# A minibinder for an EthD domain-containing protein

The target is an EthD domain-containing protein from Ceratocystidaceae.

Target sequence: MSGTGTFSVSFTYVNDPKASFDLDYYLKTHMPLVESKWKEFGLLGYKVVQYDTSDPDNQPPLRVVCISTWKDEASWKNAFAQSCTAAILDDVPNFSSIPVKPYTGIFY

Starting binder: GLSLNEQFNLIMFLGSPARIEEIKKMPREEKIRILEEVRKKKKERYEKKGMGKAFEEIMEKLKRVILN

Predicted starting complex, target first:
Amino acid sequence: MSGTGTFSVSFTYVNDPKASFDLDYYLKTHMPLVESKWKEFGLLGYKVVQYDTSDPDNQPPLRVVCISTWKDEASWKNAFAQSCTAAILDDVPNFSSIPVKPYTGIFY
Amino acid sequence: GLSLNEQFNLIMFLGSPARIEEIKKMPREEKIRILEEVRKKKKERYEKKGMGKAFEEIMEKLKRVILN
Repeated sequence: MSGTGTFSVSFTYVNDPKASFDLDYYLKTHMPLVESKWKEFGLLGYKVVQYDTSDPDNQPPLRVVCISTWKDEASWKNAFAQSCTAAILDDVPNFSSIPVKPYTGIFY
Repeated sequence: GLSLNEQFNLIMFLGSPARIEEIKKMPREEKIRILEEVRKKKKERYEKKGMGKAFEEIMEKLKRVILN
């Protein structure tokens, strides 16, 4: 799904030991909602990484990241501006006590 | 302008981008009412998940964007 120059948005959730993250809901409910709303606006796909937090001597700064791939930056900006984006972001408390923090980037 | 993270927080708490632009044009008293309704609806949910500090941080940033 990704290649050199492809636009990406990473949706990150920090590794707060007091926080909860429901990965099953995220994968089975939230991400299908995201696809249903944003696919028509240029979302090409995504991959979800859950980091290993079991080693107290090697704690990651992030617990989960969704790395999404977009047709281009303009498509992302247009999708983000759609009224459906409110529904996507309002769903976050249903699976995460961690606020989502987005970062844009380019695949190489 | 607003950072991408600030825009996410606005949408999560206040609604669509069009709705946010409507709120920005409102009288100050109405903006305060809306911010208090957000606090009323969301505070307990966030505190129950251990996110009380994060919630207050987001609320302070919203106030700065909407009231100032």

Every structure and outcome here is a computed prediction, untested by experiment.

## The binder's first and third helices

The first mutant has aspartate in place of Met12 and arginine in place of Lys49. The starting binder has no reliable pose, so neither old residue has known partners. Carrying these mutations, the binder is predicted to attach less firmly, though its placement remains too uncertain to interpret.

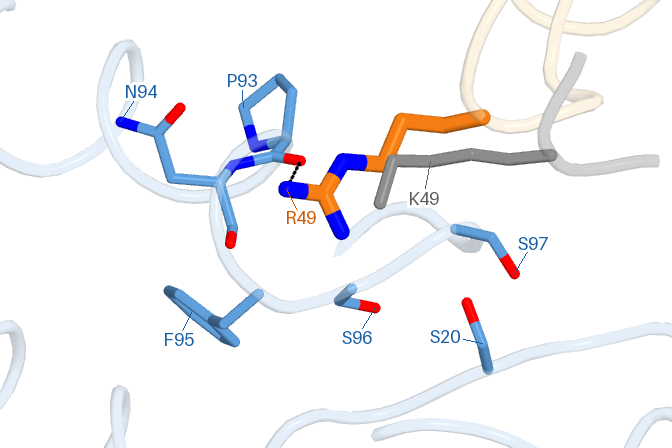
Arginine in place of Lys49 near target Ser20 and Pro93 to Ser97, with the old side chain gray, the new one orange and target residues blue. Dashes in these pictures mark polar contacts in a single prediction; only those that persist from model to model count as bonds in the text.

Next come phenylalanine in place of Gln7 and asparagine in place of Arg45, also without known partners. Once they are adopted, the binder is expected to bind more loosely. Again the pose is doubtful, and the starting sequence stays.

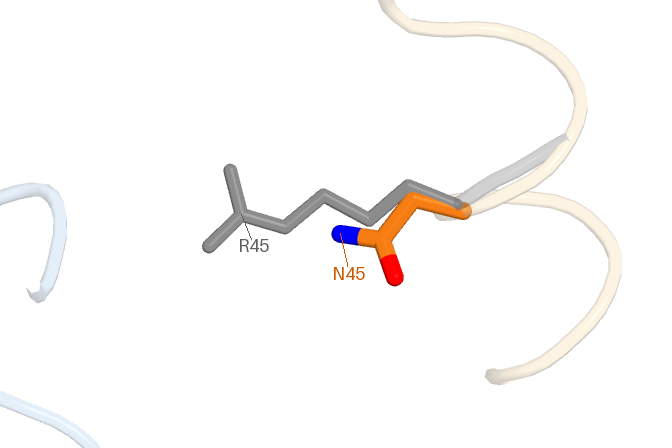
Asparagine in place of Arg45, with the old binder laid onto the new pose and no target residue near enough to draw.

With glutamate in place of Asn5 and arginine in place of Lys49, again from the unplaced start, predicted binding improves. A credible pose appears: Glu5 rests against target Lys101, while Arg49 hydrogen-bonds to the backbone of target Pro93 and Phe95 and touches Ser97. Charge complementarity and arginine's multiple donors may both help, but Arg49 was not enough alongside Asp12. This becomes the parent sequence.

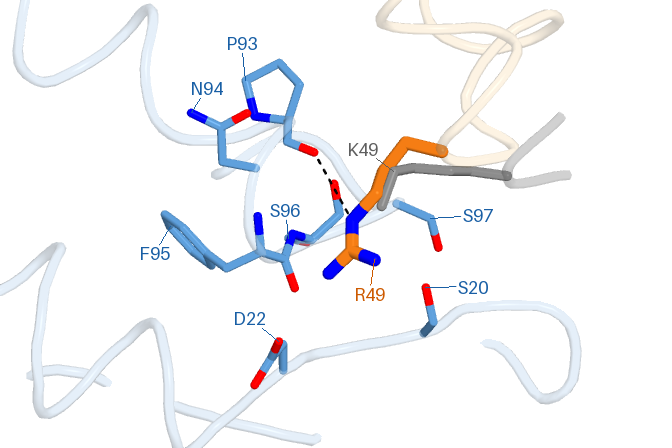
Arginine in place of Lys49 near target Ser20, Asp22 and Pro93 to Ser97.

Now we try valine in place of Phe8 and lysine in place of Arg45. Phe8 nestles among target Phe11, Trp76, Phe80, Leu89, Val100 and Pro102; Arg45 forms a salt bridge with target Asp90 and touches Pro93. Introducing both leaves predicted binding about intact. Valine reaches only Phe80, Leu89 and Pro102, and lysine loses the bridge, so the contacts do not explain the tolerance. The parent sequence stays.

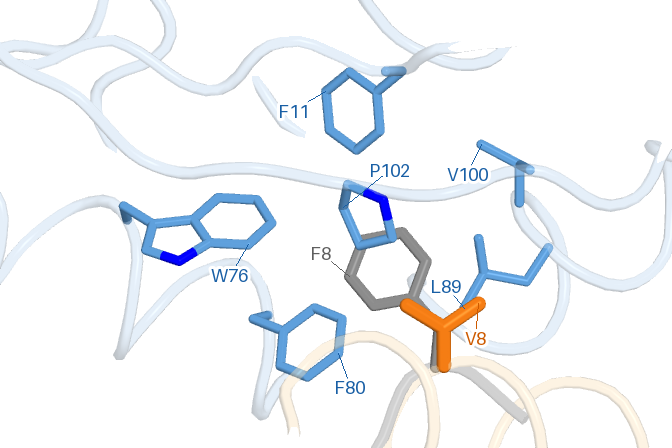
Valine in place of Phe8 among target Phe11, Trp76, Phe80, Leu89, Val100 and Pro102.

## Around target Asp90, Pro93 and Pro99

This mutant has leucine in place of Tyr46, which lies against target Pro93, and tryptophan in place of Ala54, which grazes target Pro99. Carrying both, the binder should attach more firmly in the model. Leucine keeps the Pro93 contact, tryptophan settles onto Pro99, and binder Arg49 gains a hydrogen bond to target Ser20 while leaving Phe95. A broad aromatic face plausibly suits the proline ring. Both mutations are carried forward.

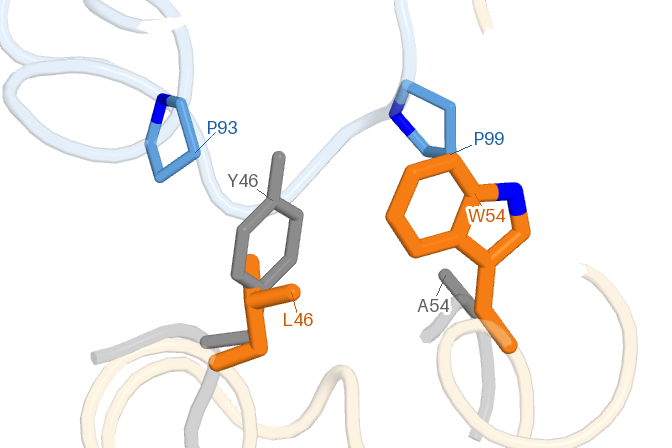
Leucine in place of Tyr46 and tryptophan in place of Ala54, with target Pro93 and Pro99.

Next is tyrosine in place of Leu46, whose only partner is target Pro93. Once this reversion is adopted, the binder is predicted to bind more tightly. Tyrosine keeps Pro93 and now hydrogen-bonds to target Asp90, which leucine's side chain cannot do. Binder Arg49 regains target Phe95, and binder Met51 reaches Pro93. Tyr46 is kept, and the previous gain can be credited to Trp54.

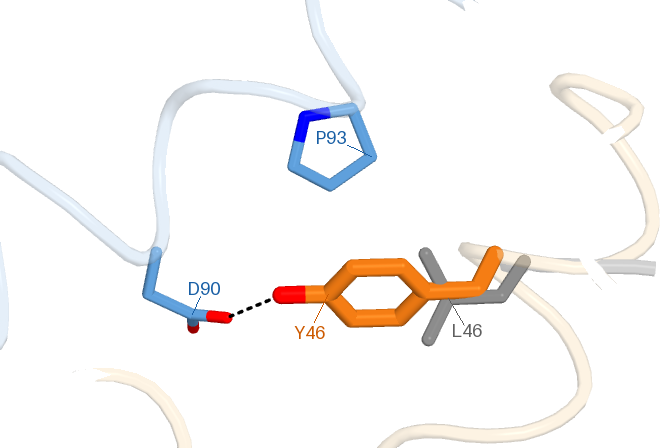
Tyrosine in place of Leu46 beside target Asp90 and Pro93.

Then come arginine in place of Lys42 and leucine in place of Arg45. Both old residues form salt bridges with target Asp90, and Arg45 also bonds to its backbone and touches Pro93. Predicted binding worsens sharply, and no dependable pose remains. Losing the charge at 45 is a possible cause, but the mutations cannot be separated. Neither is kept.

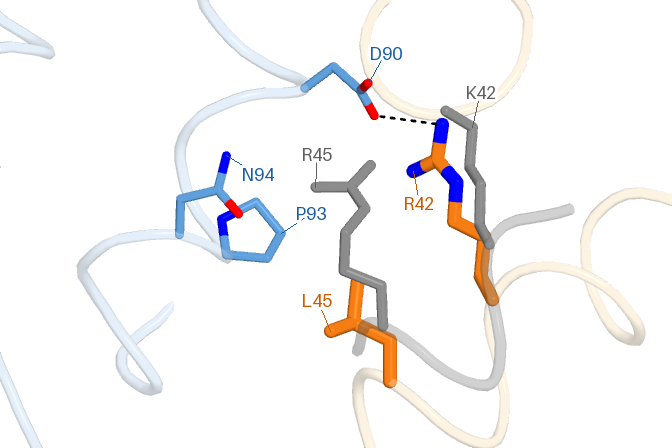
Leucine in place of Arg45 and arginine in place of Lys42, near target Asp90, Pro93 and Asn94.

## Along target Phe80 to Asp90

Binder Met12 lies against target Leu89 and Asp90. Introducing arginine in place of Met12 greatly lowers predicted binding. Yet arginine keeps both partners and adds a hydrogen bond to the Leu89 backbone, while binder Leu4 and Arg49 also gain contacts. None of this explains the loss. Methionine stays.

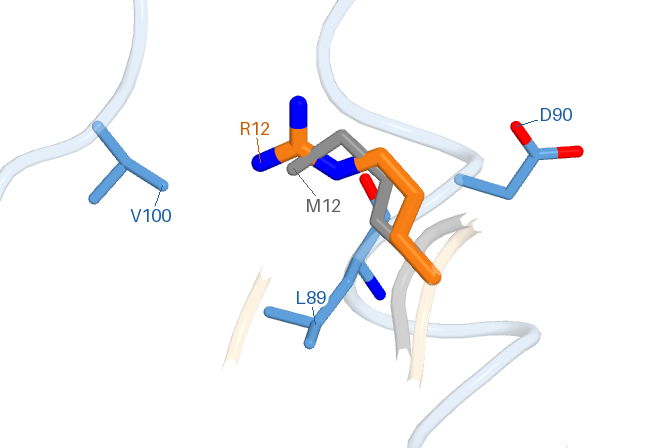
Arginine in place of Met12 near target Leu89, Asp90 and Val100.

Next door we put valine in place of Ile11, which touches target Phe80, Thr85, Ala86 and Leu89. Carrying valine, the binder is expected to attach more firmly. The partners are unchanged, although binder Leu4 leaves target Phe80 and binder Ser16 leaves target Ser83. The smaller side chain may simply fit better, but the contacts cannot establish that. Val11 joins the parent sequence.

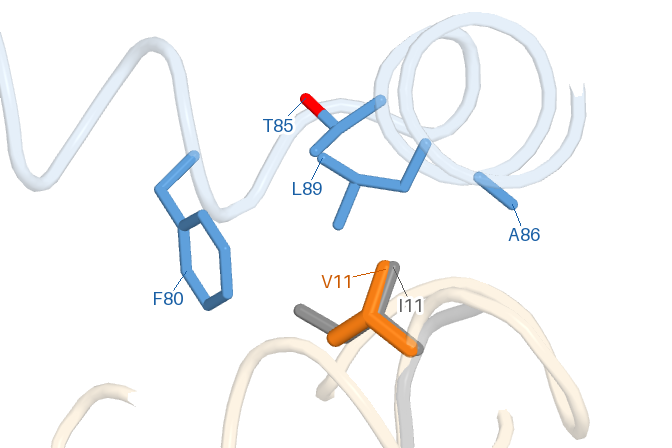
Valine in place of Ile11 against target Phe80, Thr85, Ala86 and Leu89.

The next mutant has arginine in place of Gly15, a loop residue grazing target Ala86, and phenylalanine in place of Trp54, which covers target Pro99. Once these are adopted, the modelled binder holds far more loosely. Phenylalanine retains Pro99, while arginine only brushes target Gln82, Ser83 and Ala86. Binder Val11 loses target Thr85 and Leu89, and binder Met12 loses Asp90, suggesting that bulk at 15 may displace the first helix. Both mutations are dropped.

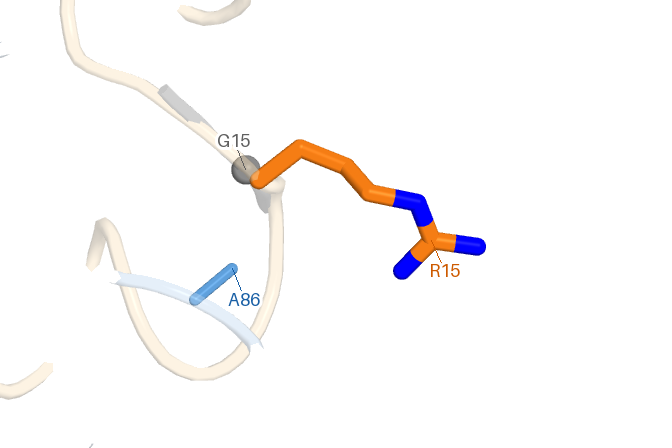
Arginine in place of Gly15 beside target Ala86.

## Target Pro93 to Pro102

Binder Arg49 hydrogen-bonds to target Ser20 and the backbone of Pro93 and Asn94, and lies along Pro93, Phe95, Ser96 and Ser97. With histidine in place of Arg49, predicted binding worsens greatly. Histidine retains the Pro93 backbone bond but touches only Pro93 and Asn94. It probably lacks the reach and donors to span this site, and arginine stays.

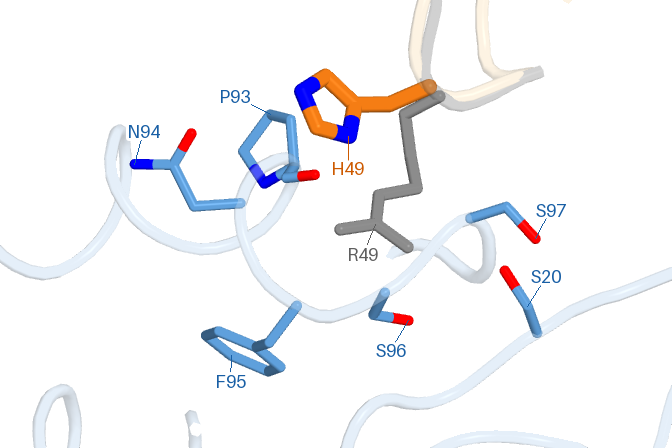
Histidine in place of Arg49 near target Ser20 and Pro93 to Ser97.

Now we take lysine in place of Leu4 and isoleucine in place of Glu5. Both old residues touch Pro102 on a target strand, and Glu5 also meets target Lys101. Introducing the pair lowers predicted binding steeply. Lysine finds no lasting partner, isoleucine only skims Pro102, and binder Phe8 and Val11 shed contacts. The reversed charge near Lys101 and the lost leucine packing could both contribute. Neither mutation is kept.

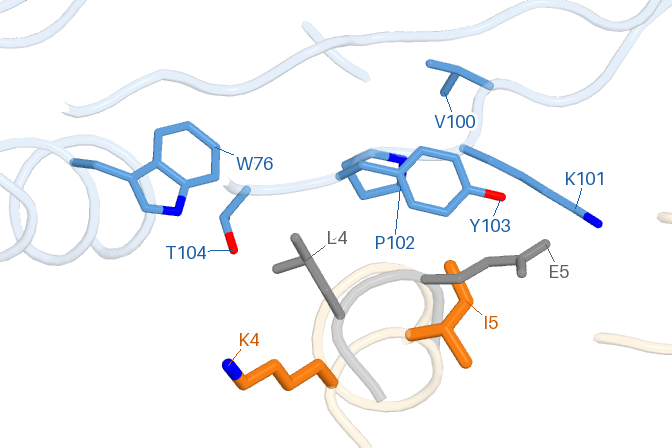
Isoleucine in place of Glu5 and lysine in place of Leu4, near target Trp76 and Val100 to Thr104.

Another mutant has lysine in place of Arg49, the hub of that hydrogen-bond network, and alanine in place of Trp54, the partner of target Pro99. Carrying both, the binder is predicted to attach far less firmly. Both replacements make only glancing contacts, binder Tyr46 loses its bond to target Asp90, and binder Met51 leaves Pro99. Positive charge alone seems a poor substitute for arginine, though the missing tryptophan may share the blame. The parent sequence stands.

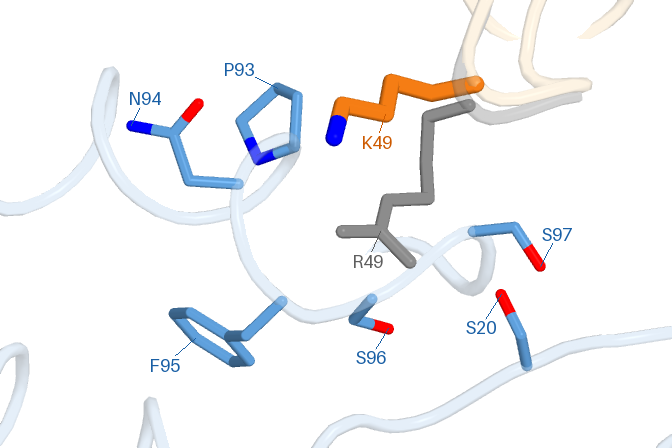
Lysine in place of Arg49 near target Ser20 and Pro93 to Ser97.

## Target Leu89, Asp90 and the stretch beyond

Here we combine arginine in place of Met12, which touches target Leu89 and Asp90, with glutamate in place of Lys61, which has no persistent target contact. Once both are adopted, the binder is expected to bind more tightly. Arg12 makes the same contacts as on its earlier try, and Glu61 stays clear of the target. Binder Lys42 gains packing against Asp90, while binder Glu5 loses packing against target Lys101. The reversal could reflect Glu61, the Val11 acquired meanwhile, or both. This is the new parent sequence.

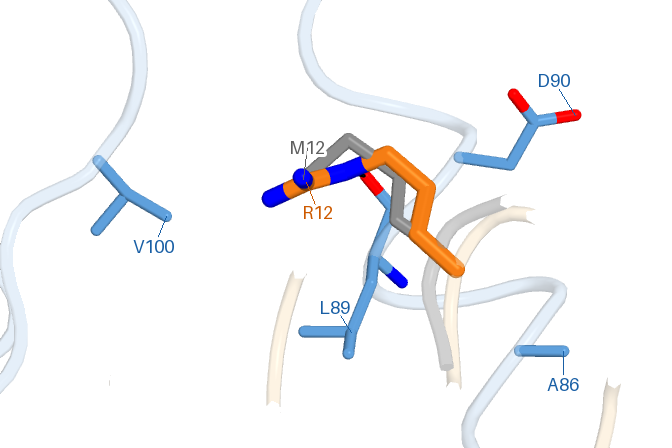
Arginine in place of Met12 near target Ala86, Leu89, Asp90 and Val100.

Next is threonine in place of Lys42, which lies against target Asp90 and pairs with its charge. Predicted binding worsens. Threonine hardly reaches Asp90, and binder Arg45 slips off target Pro93. A short, neutral side chain apparently cannot replace the salt bridge, so lysine stays.

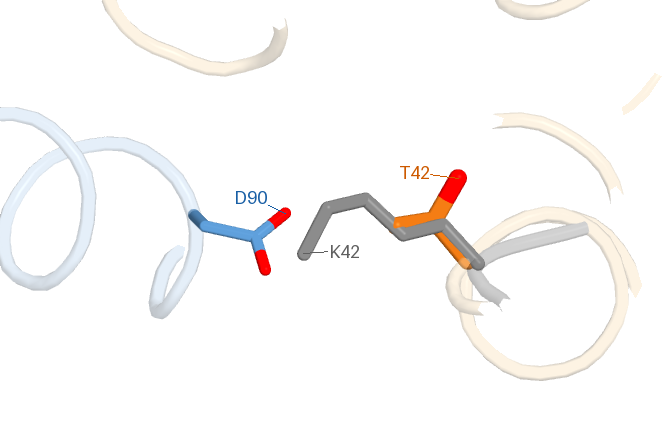
Threonine in place of Lys42 beside target Asp90.

Then we try isoleucine in place of Gln7, which touches target Phe80, and methionine in place of Arg49, which bonds to target Ser20, Pro93 and Asn94. Introducing these greatly lowers predicted binding. Isoleucine keeps Phe80, and methionine lies along Pro93, Ser96 and Ser97 without hydrogen bonds. Binder Phe8, Val11 and Lys42 also lose contacts. Length without donors is probably insufficient at 49, although Ile7 may contribute. Both are discarded.

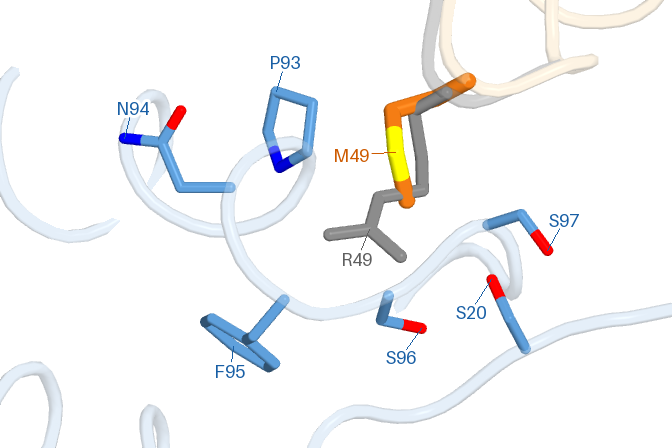
Methionine in place of Arg49 near target Ser20 and Pro93 to Ser97.

The next mutant has isoleucine in place of Lys42 and tyrosine in place of Arg45, both salt-bridge partners of target Asp90. Carrying these, the modelled binder attaches much less firmly. Isoleucine loses touch with the target; tyrosine keeps target Pro93 and hydrogen-bonds to Asn94. Binder Glu5, Val11 and Arg49 lose interactions too. The new bond probably cannot make up for both bridges, and the parent sequence stays.

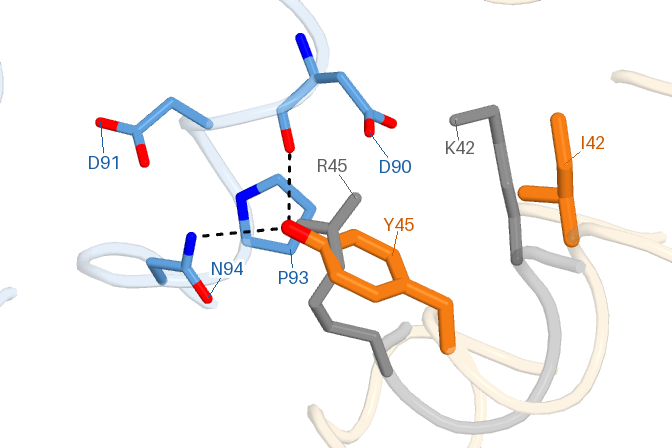
Tyrosine in place of Arg45 and isoleucine in place of Lys42, near target Asp90, Asp91, Pro93 and Asn94.

We also try glutamine in place of Arg12, which contacts target Leu89 and Asp90, and glutamine in place of Arg49, which spans target Ser20 and Pro93 to Ser97. Once both are adopted, the binder is predicted to bind more loosely. Gln12 keeps the Leu89 backbone bond but loses Asp90, and Gln49 merely touches Pro93. The shorter, neutral amides likely fall short of arginine's partners. Neither is kept.

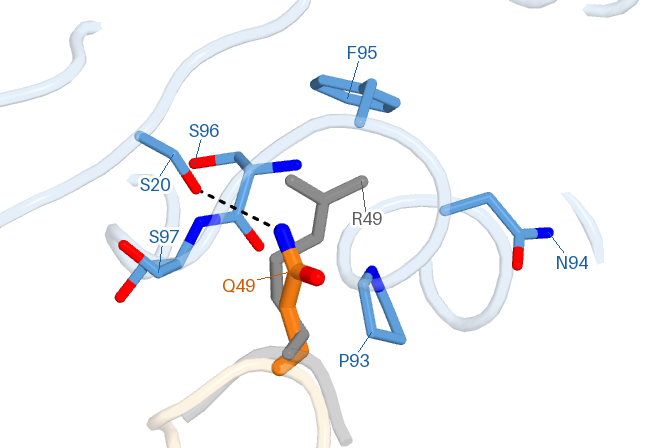
Glutamine in place of Arg49 near target Ser20 and Pro93 to Ser97.

## What the target wants from a binder

The best design carries Glu5, Val11, Arg12, Arg49, Trp54 and Glu61. It has a confidently modelled interface and far better predicted binding than the start.

Final binder: GLSLEEQFNLVRFLGSPARIEEIKKMPREEKIRILEEVRKKKKERYEKRGMGKWFEEIMEELKRVILN

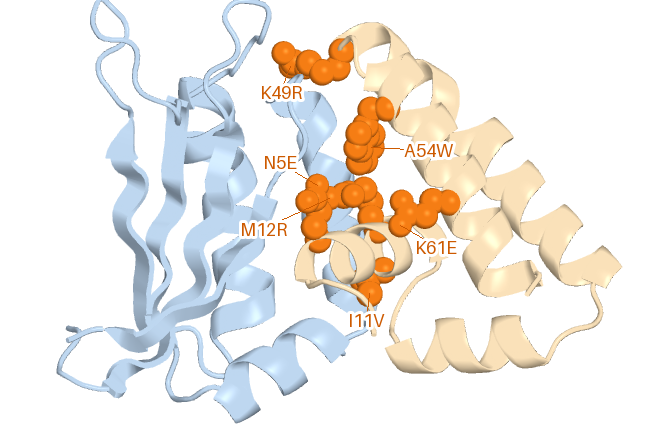
The final complex, with the target pale blue, the binder pale orange and side chains that differ from the start as orange spheres.

The predictions favor arginine at binder position 49, donating hydrogen bonds to target Ser20 and the backbone around Pro93. They favor positive side chains at 42 and 45 facing target Asp90, with tyrosine at 46 supplying a hydrogen bond, and tryptophan at 54 over target Pro99.

On the binder's first helix, Phe8 and Val11 cover the hydrophobic patch around target Phe80 and Leu89. Valine is preferred to isoleucine at 11, while Phe8 may be replaceable. Leu4 lies against target Pro102, and Glu5 forms a salt bridge with target Lys101 in the final model. Arginine at 12 is favored only in some sequence contexts.

The predictions argue against shortening or neutralizing binder Arg49 and against removing the salt bridges to target Asp90. On the weaker evidence of paired mutations, they also discourage bulk at binder position 15, smaller residues at 54 and a positive charge near target Lys101.